The target was a tetratricopeptide repeat protein from Streptomyces lunaelactis. Its site was a helical surface of mixed charged and nonpolar side chains, and the binder was a 113-residue nanobody.

Target sequence: MCEQRLGKEDGTTVLATGNLAGSLFGLGEYRTALTLYQDMHRRRRRASGENSLVTLHAEANIAITLHKLGDYEEARAINADLLPRFERAAGKDHSGTTLTRSRLVMNLRALGRDEEADEVHGGIPRF

Starting nanobody: DVQLQASGGGSVQAGGSLRLSCVASQNVSRFLFMGWYRQVPGSQRERVALITPNRINIAGSVEGRFTISRDNAKNSIYLQMNNLKPEDSAVYYCRALSSGDYWGQGTQVTVSS

In silico complex, binder last:
Amino acid sequence: MCEQRLGKEDGTTVLATGNLAGSLFGLGEYRTALTLYQDMHRRRRRASGENSLVTLHAEANIAITLHKLGDYEEARAINADLLPRFERAAGKDHSGTTLTRSRLVMNLRALGRDEEADEVHGGIPRF
Amino acid sequence: DVQLQASGGGSVQAGGSLRLSCVASQNVSRFLFMGWYRQVPGSQRERVALITPNRINIAGSVEGRFTISRDNAKNSIYLQMNNLKPEDSAVYYCRALSSGDYWGQGTQVTVSS
């Protein structure tokens, strides 16, 4: 009822969809959470543009969900594109930027690409 | 609603080349990524190549032999496959991810010894 009465791009509807996606993610329902995160991404991109912080956060949620589904290189590819976009939008020290860097390291390690992961982390050798 | 149509498969002898095409029903620059995957019956799908707006990635098993490209004007991505080997025989699928996770119909590639 809320979605139909208020429209899909209404702020209340977007918040409700986000809360549901987060709960499903927490329950391990990653495929369903992905569908909702993709819907949120589309709505935020349309309302605020491709490089707004809210759109970047929506893309980050898609990437972490793909990682949980075992799509490690797909998640890595999204995060590699996200990192410079977060840096431009919010700076190197913003939590979105630092979290995206950490997630890119996670993707690379799941792929067995530890030397690349060390370079992203700051060039620190393994161990 | 996004539709993907893959084509260009066929039979070739080892050492030969094929070019696969995937045509999307909307602008390919709007996807977070597109890519090529392959599957032999009874096995898991294997990622072969990915393309994002800014980057490409080729799987190590085909690096140096396969390349991926995009043509925004034709809403298409391509997989150029050179120096084909019998182990490259598979059904090849294209995938696009945006507001949904879309897969094309497969195209069969068969490489004879």

The structures, and every call on whether binding rose, fell or held, were computed rather than measured. Numbering runs sequentially along each chain, with no antibody scheme. Each variant was built on the best design so far, called the template, and compared with it.

## Variant 1: S99M and D101Q

In CDR3, Ser99 rested against the target's Arg42, while Asp101 only grazed its Arg31 and Gln38. Introducing S99M and D101Q gave a steep decline in predicted binding. No reliable complex emerged, so neither replacement could be singled out.

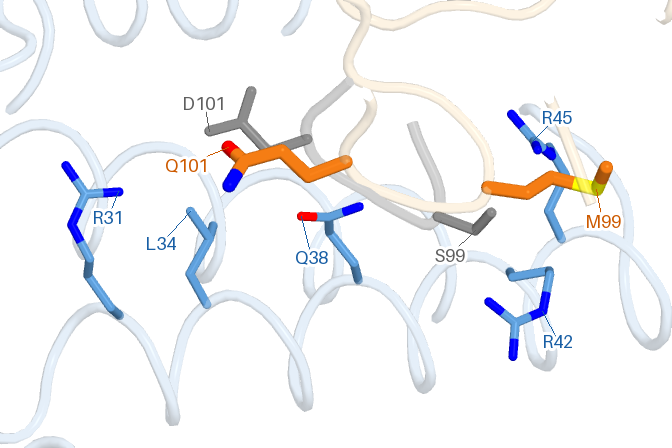
S99M and D101Q near target Arg31, Gln38 and Arg42, with old side chains gray, new ones orange and target residues blue. Here and below, any dashes link polar atoms that lie close in one sampled model; the text follows the consensus of the predictions, so the two can differ.

## Variant 2: F33R and G100H

Phe33 in CDR1 lay against target Glu74 and Ile78, and the backbone of Gly100 in CDR3 hydrogen-bonded to target Gln38. In the model, F33R with G100H appeared to leave the nanobody far worse at binding, with no dependable placement. A charge beside nonpolar Ile78 or crowding in CDR3 could have been responsible.

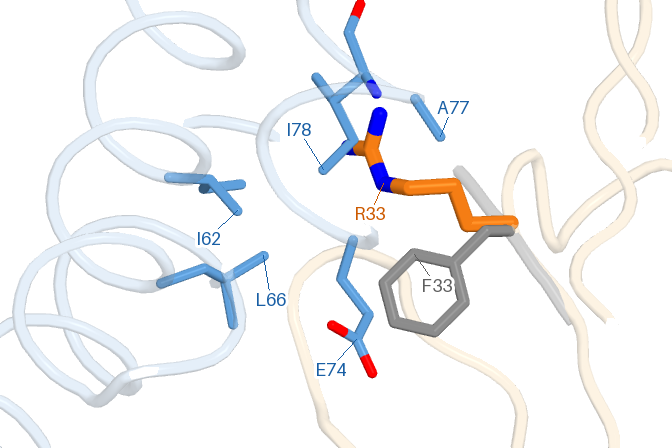
F33R laid onto the template's pose, near target Glu74 and Ile78.

## Variant 3: N57S

Asn57 in CDR2 both leaned on and hydrogen-bonded to target Glu73. N57S was predicted to be highly beneficial and became the template. Serine kept the hydrogen bond without the packing, so the shorter side chain may have reached the carboxylate with less crowding, although the contacts hardly explained so large a gain.

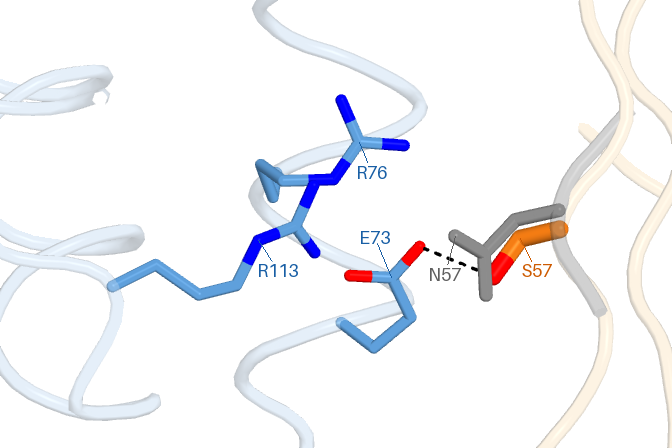
N57S with target Glu73, Arg76 and Arg113.

## Variant 4: R95N

Arg95 in CDR3 formed salt bridges with target Asp71 and Glu74. Compared with the template, R95N was predicted to reduce affinity sharply. The model could not settle on a complex, plausibly because short, neutral asparagine could not complement those two acids.

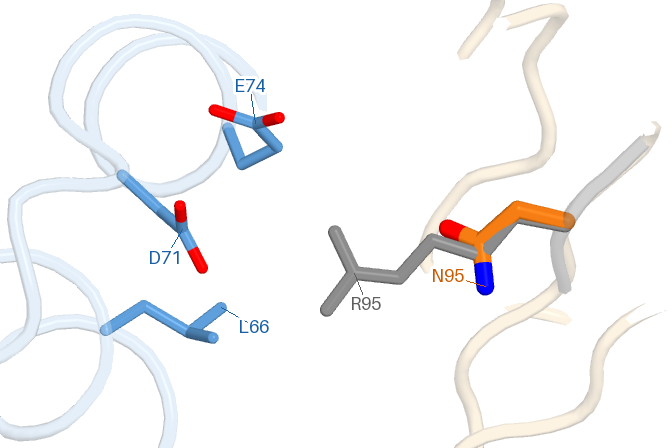
R95N laid onto the template's pose, near target Leu66, Asp71 and Glu74.

## Variant 5: L50S, P53G and S99N

In CDR2, Leu50 sat against target Glu73 and Glu74, and Pro53 skimmed Asp81. The binder's Ser99 now hydrogen-bonded to target His41 and the Arg42 backbone, besides resting on Arg42. According to the model, the three replacements likely diminished binding greatly. No trustworthy pose remained; lost packing, a floppier CDR2 and disrupted hydrogen bonds were all candidates.

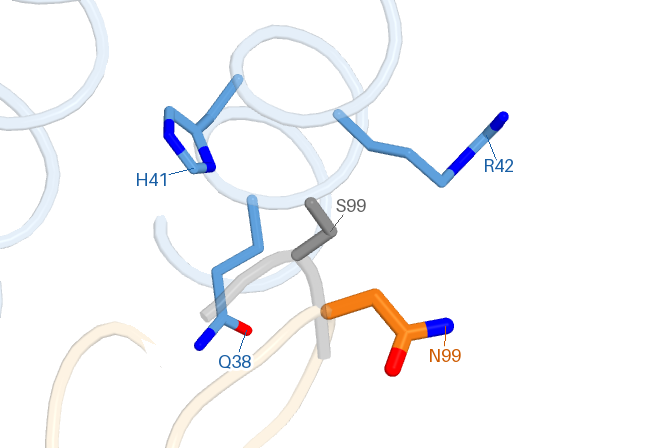
S99N with target Gln38, His41 and Arg42.

## Variant 6: R30D, R55N and L97F

Arg30 in CDR1 touched target Arg45 and hydrogen-bonded to it through the backbone, putting two positive charges together. Arg55 in CDR2 met target Ala80 and salt-bridged Asp81, while Leu97 in CDR3 contacted target Leu66. The model suggested that the three replacements left affinity higher, and all were carried forward.

Asp30 kept the backbone bond and turned the repulsion into a salt bridge. Asn55 hydrogen-bonded to Asp81, and the larger Phe97 spread across target Leu34, Gln38, Ile62 and Leu66. The binder's Leu32 also picked up target His41. Better charge matching and fuller nonpolar packing probably helped, but no replacement was tested alone.

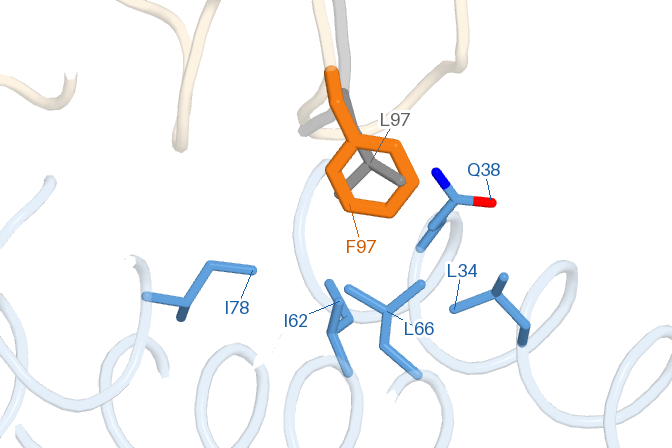
L97F among target Leu34, Gln38, Ile62, Leu66 and Ile78.

## Variant 7: P53K

The binder's Pro53 made only glancing contact with target Asp81. Introducing P53K produced essentially no shift in predicted binding, so the template stayed. Lys53 formed a salt bridge to target Glu50 and a backbone hydrogen bond to Asp81. The cost of desolvating and ordering a lysine may have cancelled those gains.

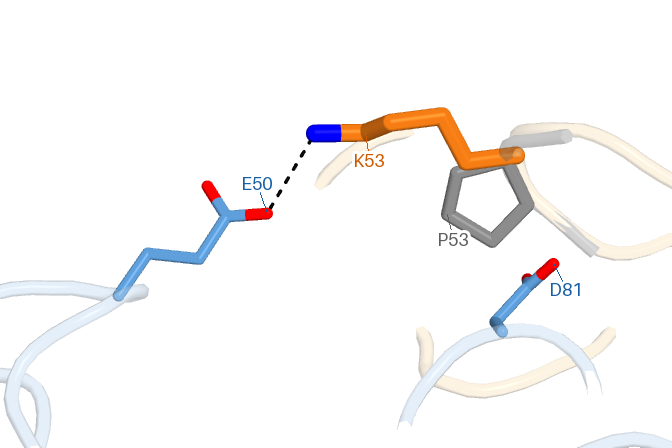
P53K with target Glu50 and Asp81.

## Variant 8: P53S, N55R and S57M

In CDR2, Pro53 brushed target Asp81, Asn55 hydrogen-bonded to it, and Ser57 bonded to target Glu73. These replacements appeared to leave the modelled nanobody much worse at binding. Ser53 stayed marginal, while Arg55 and Met57 merely lay against Ala80 and Glu73, respectively. The binder's Asn54 also lost its backbone bond to Asp81. Extra packing by binder Arg47 and Phe97 apparently could not repay the lost hydrogen bonds.

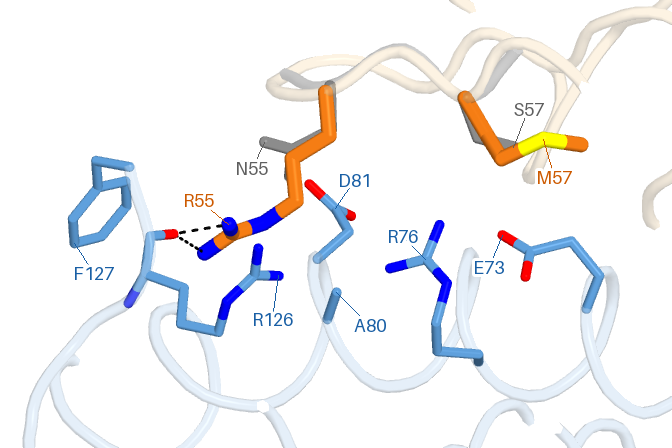
N55R and S57M near target Glu73, Arg76, Ala80 and Asp81.

## Variant 9: L50H, N54K and N55L

The binder's Leu50 covered target Glu73 and Glu74, while its Asn55 and the Asn54 backbone bonded to target Asp81. Together, the replacements were predicted to be severely detrimental. No credible complex was left to inspect, but disturbing CDR2's packing and polar contacts at once was a plausible cause.

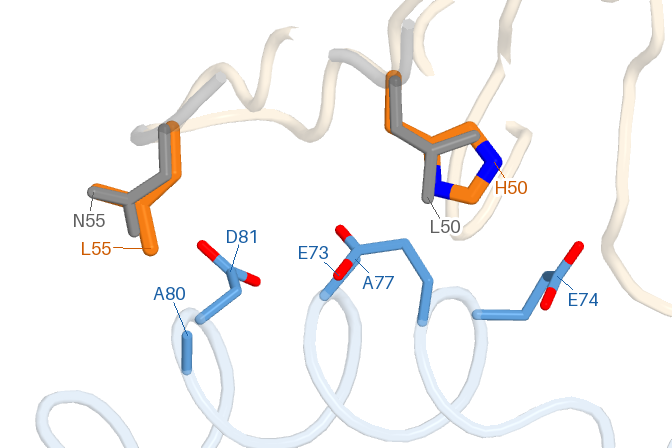
L50H and N55L near target Glu73, Glu74 and Asp81.

## Variant 10: V28I and P53K

Val28 in CDR1 had no lasting target contact, and Pro53 scarcely reached target Asp81. V28I with P53K was predicted to roughly preserve affinity, and the template was kept. Ile28 stayed unengaged, and Lys53 again bonded to target Glu50 and Asp81. Binder Asp30 gained packing against target Arg45, while Asn54 lost its backbone bond, so the changes may have offset each other.

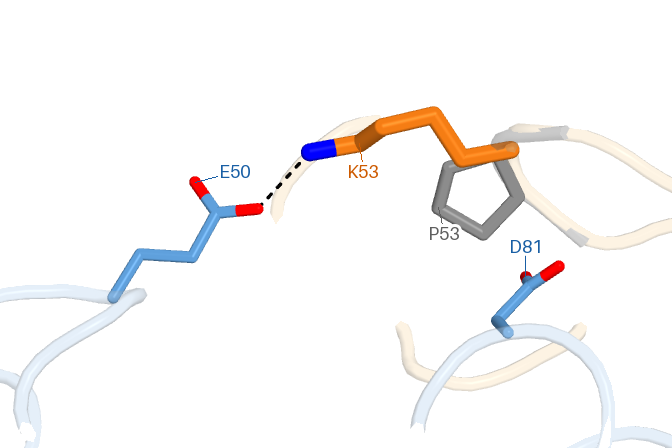
P53K in this variant, with target Glu50 and Asp81.

## Variant 11: N55S

The binder's Asn55 hydrogen-bonded to target Asp81. By the model's account, N55S likely had little effect on binding, and it was not adopted. Ser55 made no persistent contact and Asn54 lost its backbone bond, while Phe97 gained target Ile78. Those particular bonds to Asp81 therefore looked dispensable, and probably did not by themselves explain variant 8.

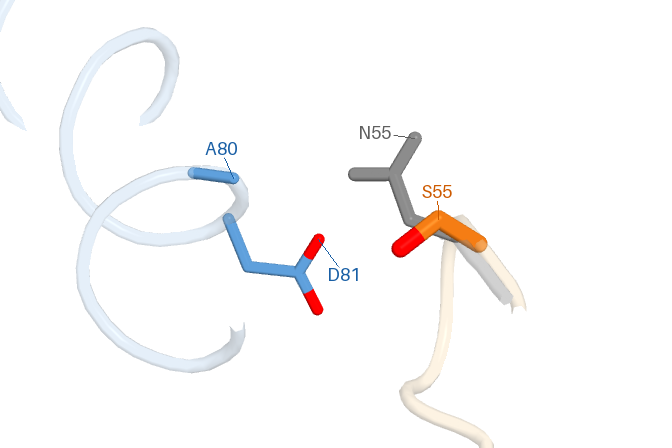
N55S with target Ala80 and Asp81.

## Variant 12: S98Y

Ser98 in CDR3 used its backbone to hydrogen-bond to target Gln38. The model suggested that S98Y left affinity lower than before. Tyr98 kept that bond and added packing against target His41 and Arg45, so the contacts did not explain the loss. Perhaps the bulky ring strained the loop's fit.

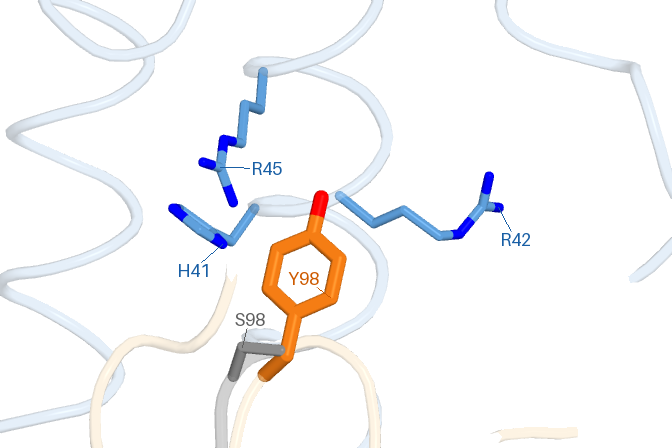
S98Y with target His41, Arg42 and Arg45.

## Variant 13: L50V, N54S and G100R

On the binder, Leu50 pressed on target Glu73 and Glu74, the Asn54 backbone bonded to Asp81, and Gly100 by now only grazed Gln38. Introducing all three replacements brought a decline in computed binding.

Val50 gave up both glutamates and just brushed target Ala77. Ser54 hydrogen-bonded to Asp81, and Arg100 remained peripheral. Binder Thr52 and Asn55 lost their bonds to Asp81, with Asn55 turning to target Arg76 and the Ala77 backbone. Valine's shorter reach may have let CDR2 shift, though its effect was not isolated.

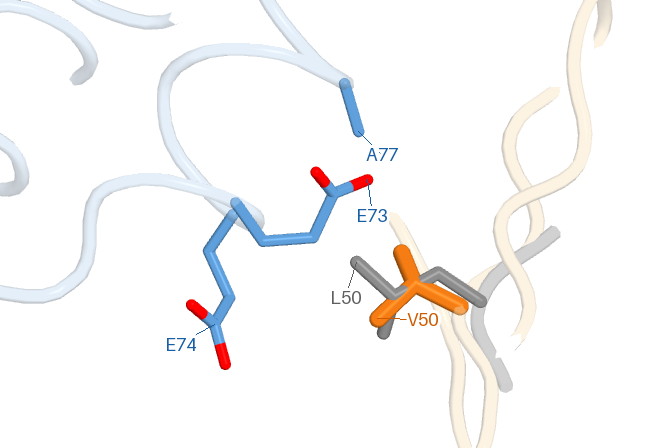
L50V with target Glu73, Glu74 and Ala77.

## Variant 14: S29N and S98G

Ser29 in CDR1 had no consistent target contact, and Ser98 made its backbone bond to target Gln38. In the model, S29N with S98G appeared to leave the nanobody better at binding, and this became the template.

Asn29 remained unengaged and Gly98 kept the bond. Phe97 gained target Ile78, while Asp30 lost its backbone bond to target Arg45. Glycine may have let CDR3 settle closer, which would fit tyrosine's poorer showing, but a contribution from Asn29 could not be excluded.

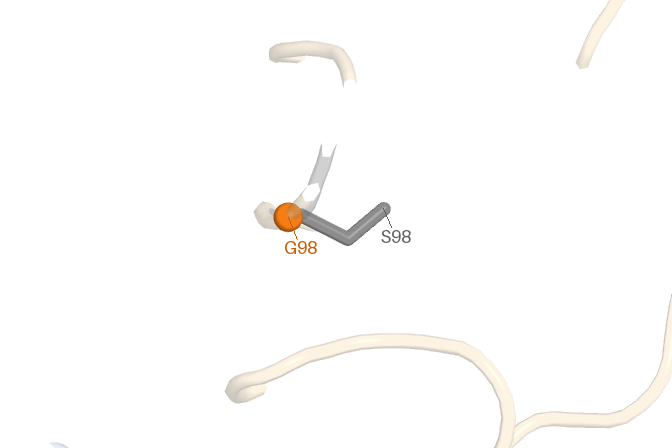
S98G, with no target residue near enough to be drawn.

## Variant 15: T52K and F97V

Thr52 in CDR2 touched target Ala77 and hydrogen-bonded to Asp81. Phe97 spanned target Leu34, Gln38, Ile62, Leu66 and Ile78. Relative to the template, T52K with F97V was predicted to reduce affinity drastically.

Lys52 lay against Ala77 and Asp81 without the hydrogen bond, and Val97 only skimmed Gln38. Binder Asp30 lost its salt bridge, Leu32 its contact with Ile78 and Asn55 its bond to Asp81, although Arg95 gained a salt bridge to target Asp71. Uncovering the nonpolar patch and crowding CDR2 could each have loosened the interface.

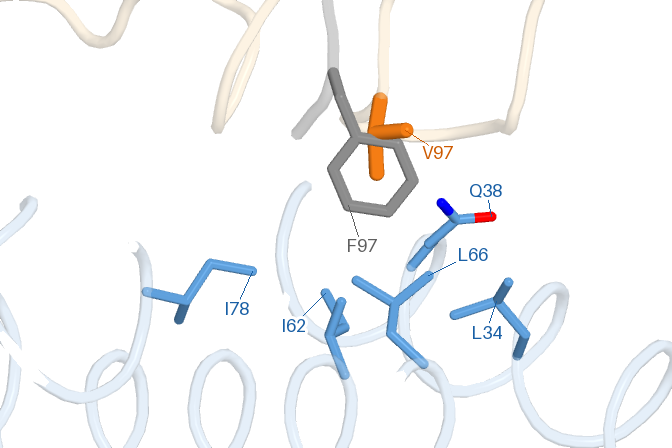
F97V among target Leu34, Gln38, Ile62, Leu66 and Ile78.

## Variant 16: F97D and S99N

The binder's Phe97 covered that same patch, and Ser99 bonded to target His41 and the Arg42 backbone. Going by the model, F97D with S99N likely diminished binding severely, and no convincing complex formed. Burying a carboxylate among leucines and isoleucines would be costly, though S99N had also appeared in an earlier large loss.

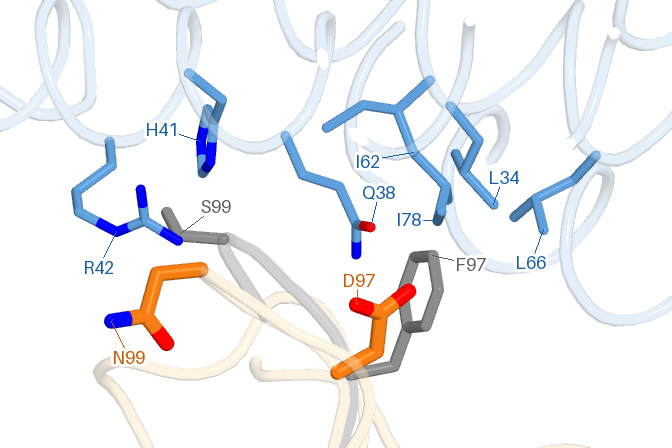
F97D and S99N laid onto the template's pose, near target His41, Arg42, Ile62 and Leu66.

## The best design and what the target wanted

Variant 14 was the overall best, carrying S29N, R30D, R55N, N57S, L97F and S98G. It was predicted to bind far better than the starting nanobody, with a confidently modelled interface.

Final sequence: DVQLQASGGGSVQAGGSLRLSCVASQNVNDFLFMGWYRQVPGSQRERVALITPNNISIAGSVEGRFTISRDNAKNSIYLQMNNLKPEDSAVYYCRAFGSGDYWGQGTQVTVSS

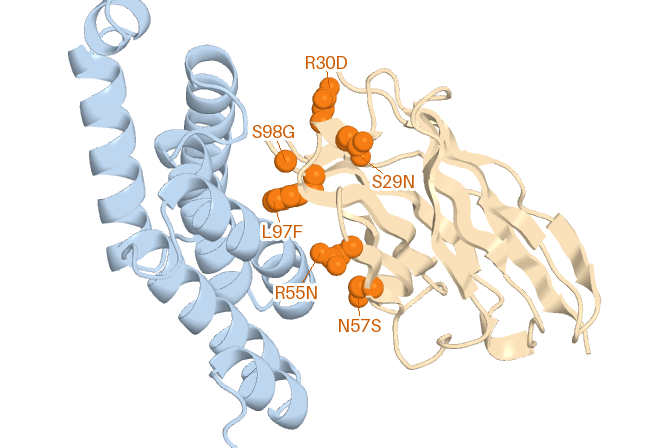
The final complex, with the target pale blue, the binder pale orange and side chains that differ from the start as orange spheres.

The predictions favored a large aromatic residue at binder position 97, over target Leu34, Ile62, Leu66 and Ile78, with the binder's nonpolar Leu32 and Phe33 alongside. Next to it they favored small residues, Gly98, Ser99 and Gly100, hydrogen-bonding to target Gln38, His41 and Arg42. An acid at binder position 30 complemented target Arg45.

Along the target's acidic stretch from Asp71 to Asp81, the preferred binder residues were leucine at 50 for packing, small hydroxyl side chains at 52 and 57 for hydrogen bonds, and arginine at 95, even though its salt bridges did not persist in the final model. Positions 28, 53 and 55 tolerated some change without benefit.

The predictions argued against bulk at 98 and removing Arg95. They also disfavored shrinking or charging position 97 and replacing Phe33, Leu50, Thr52, Ser99 or Gly100, though that evidence came only from combined replacements. Extra contacts alone did not reliably improve predicted binding.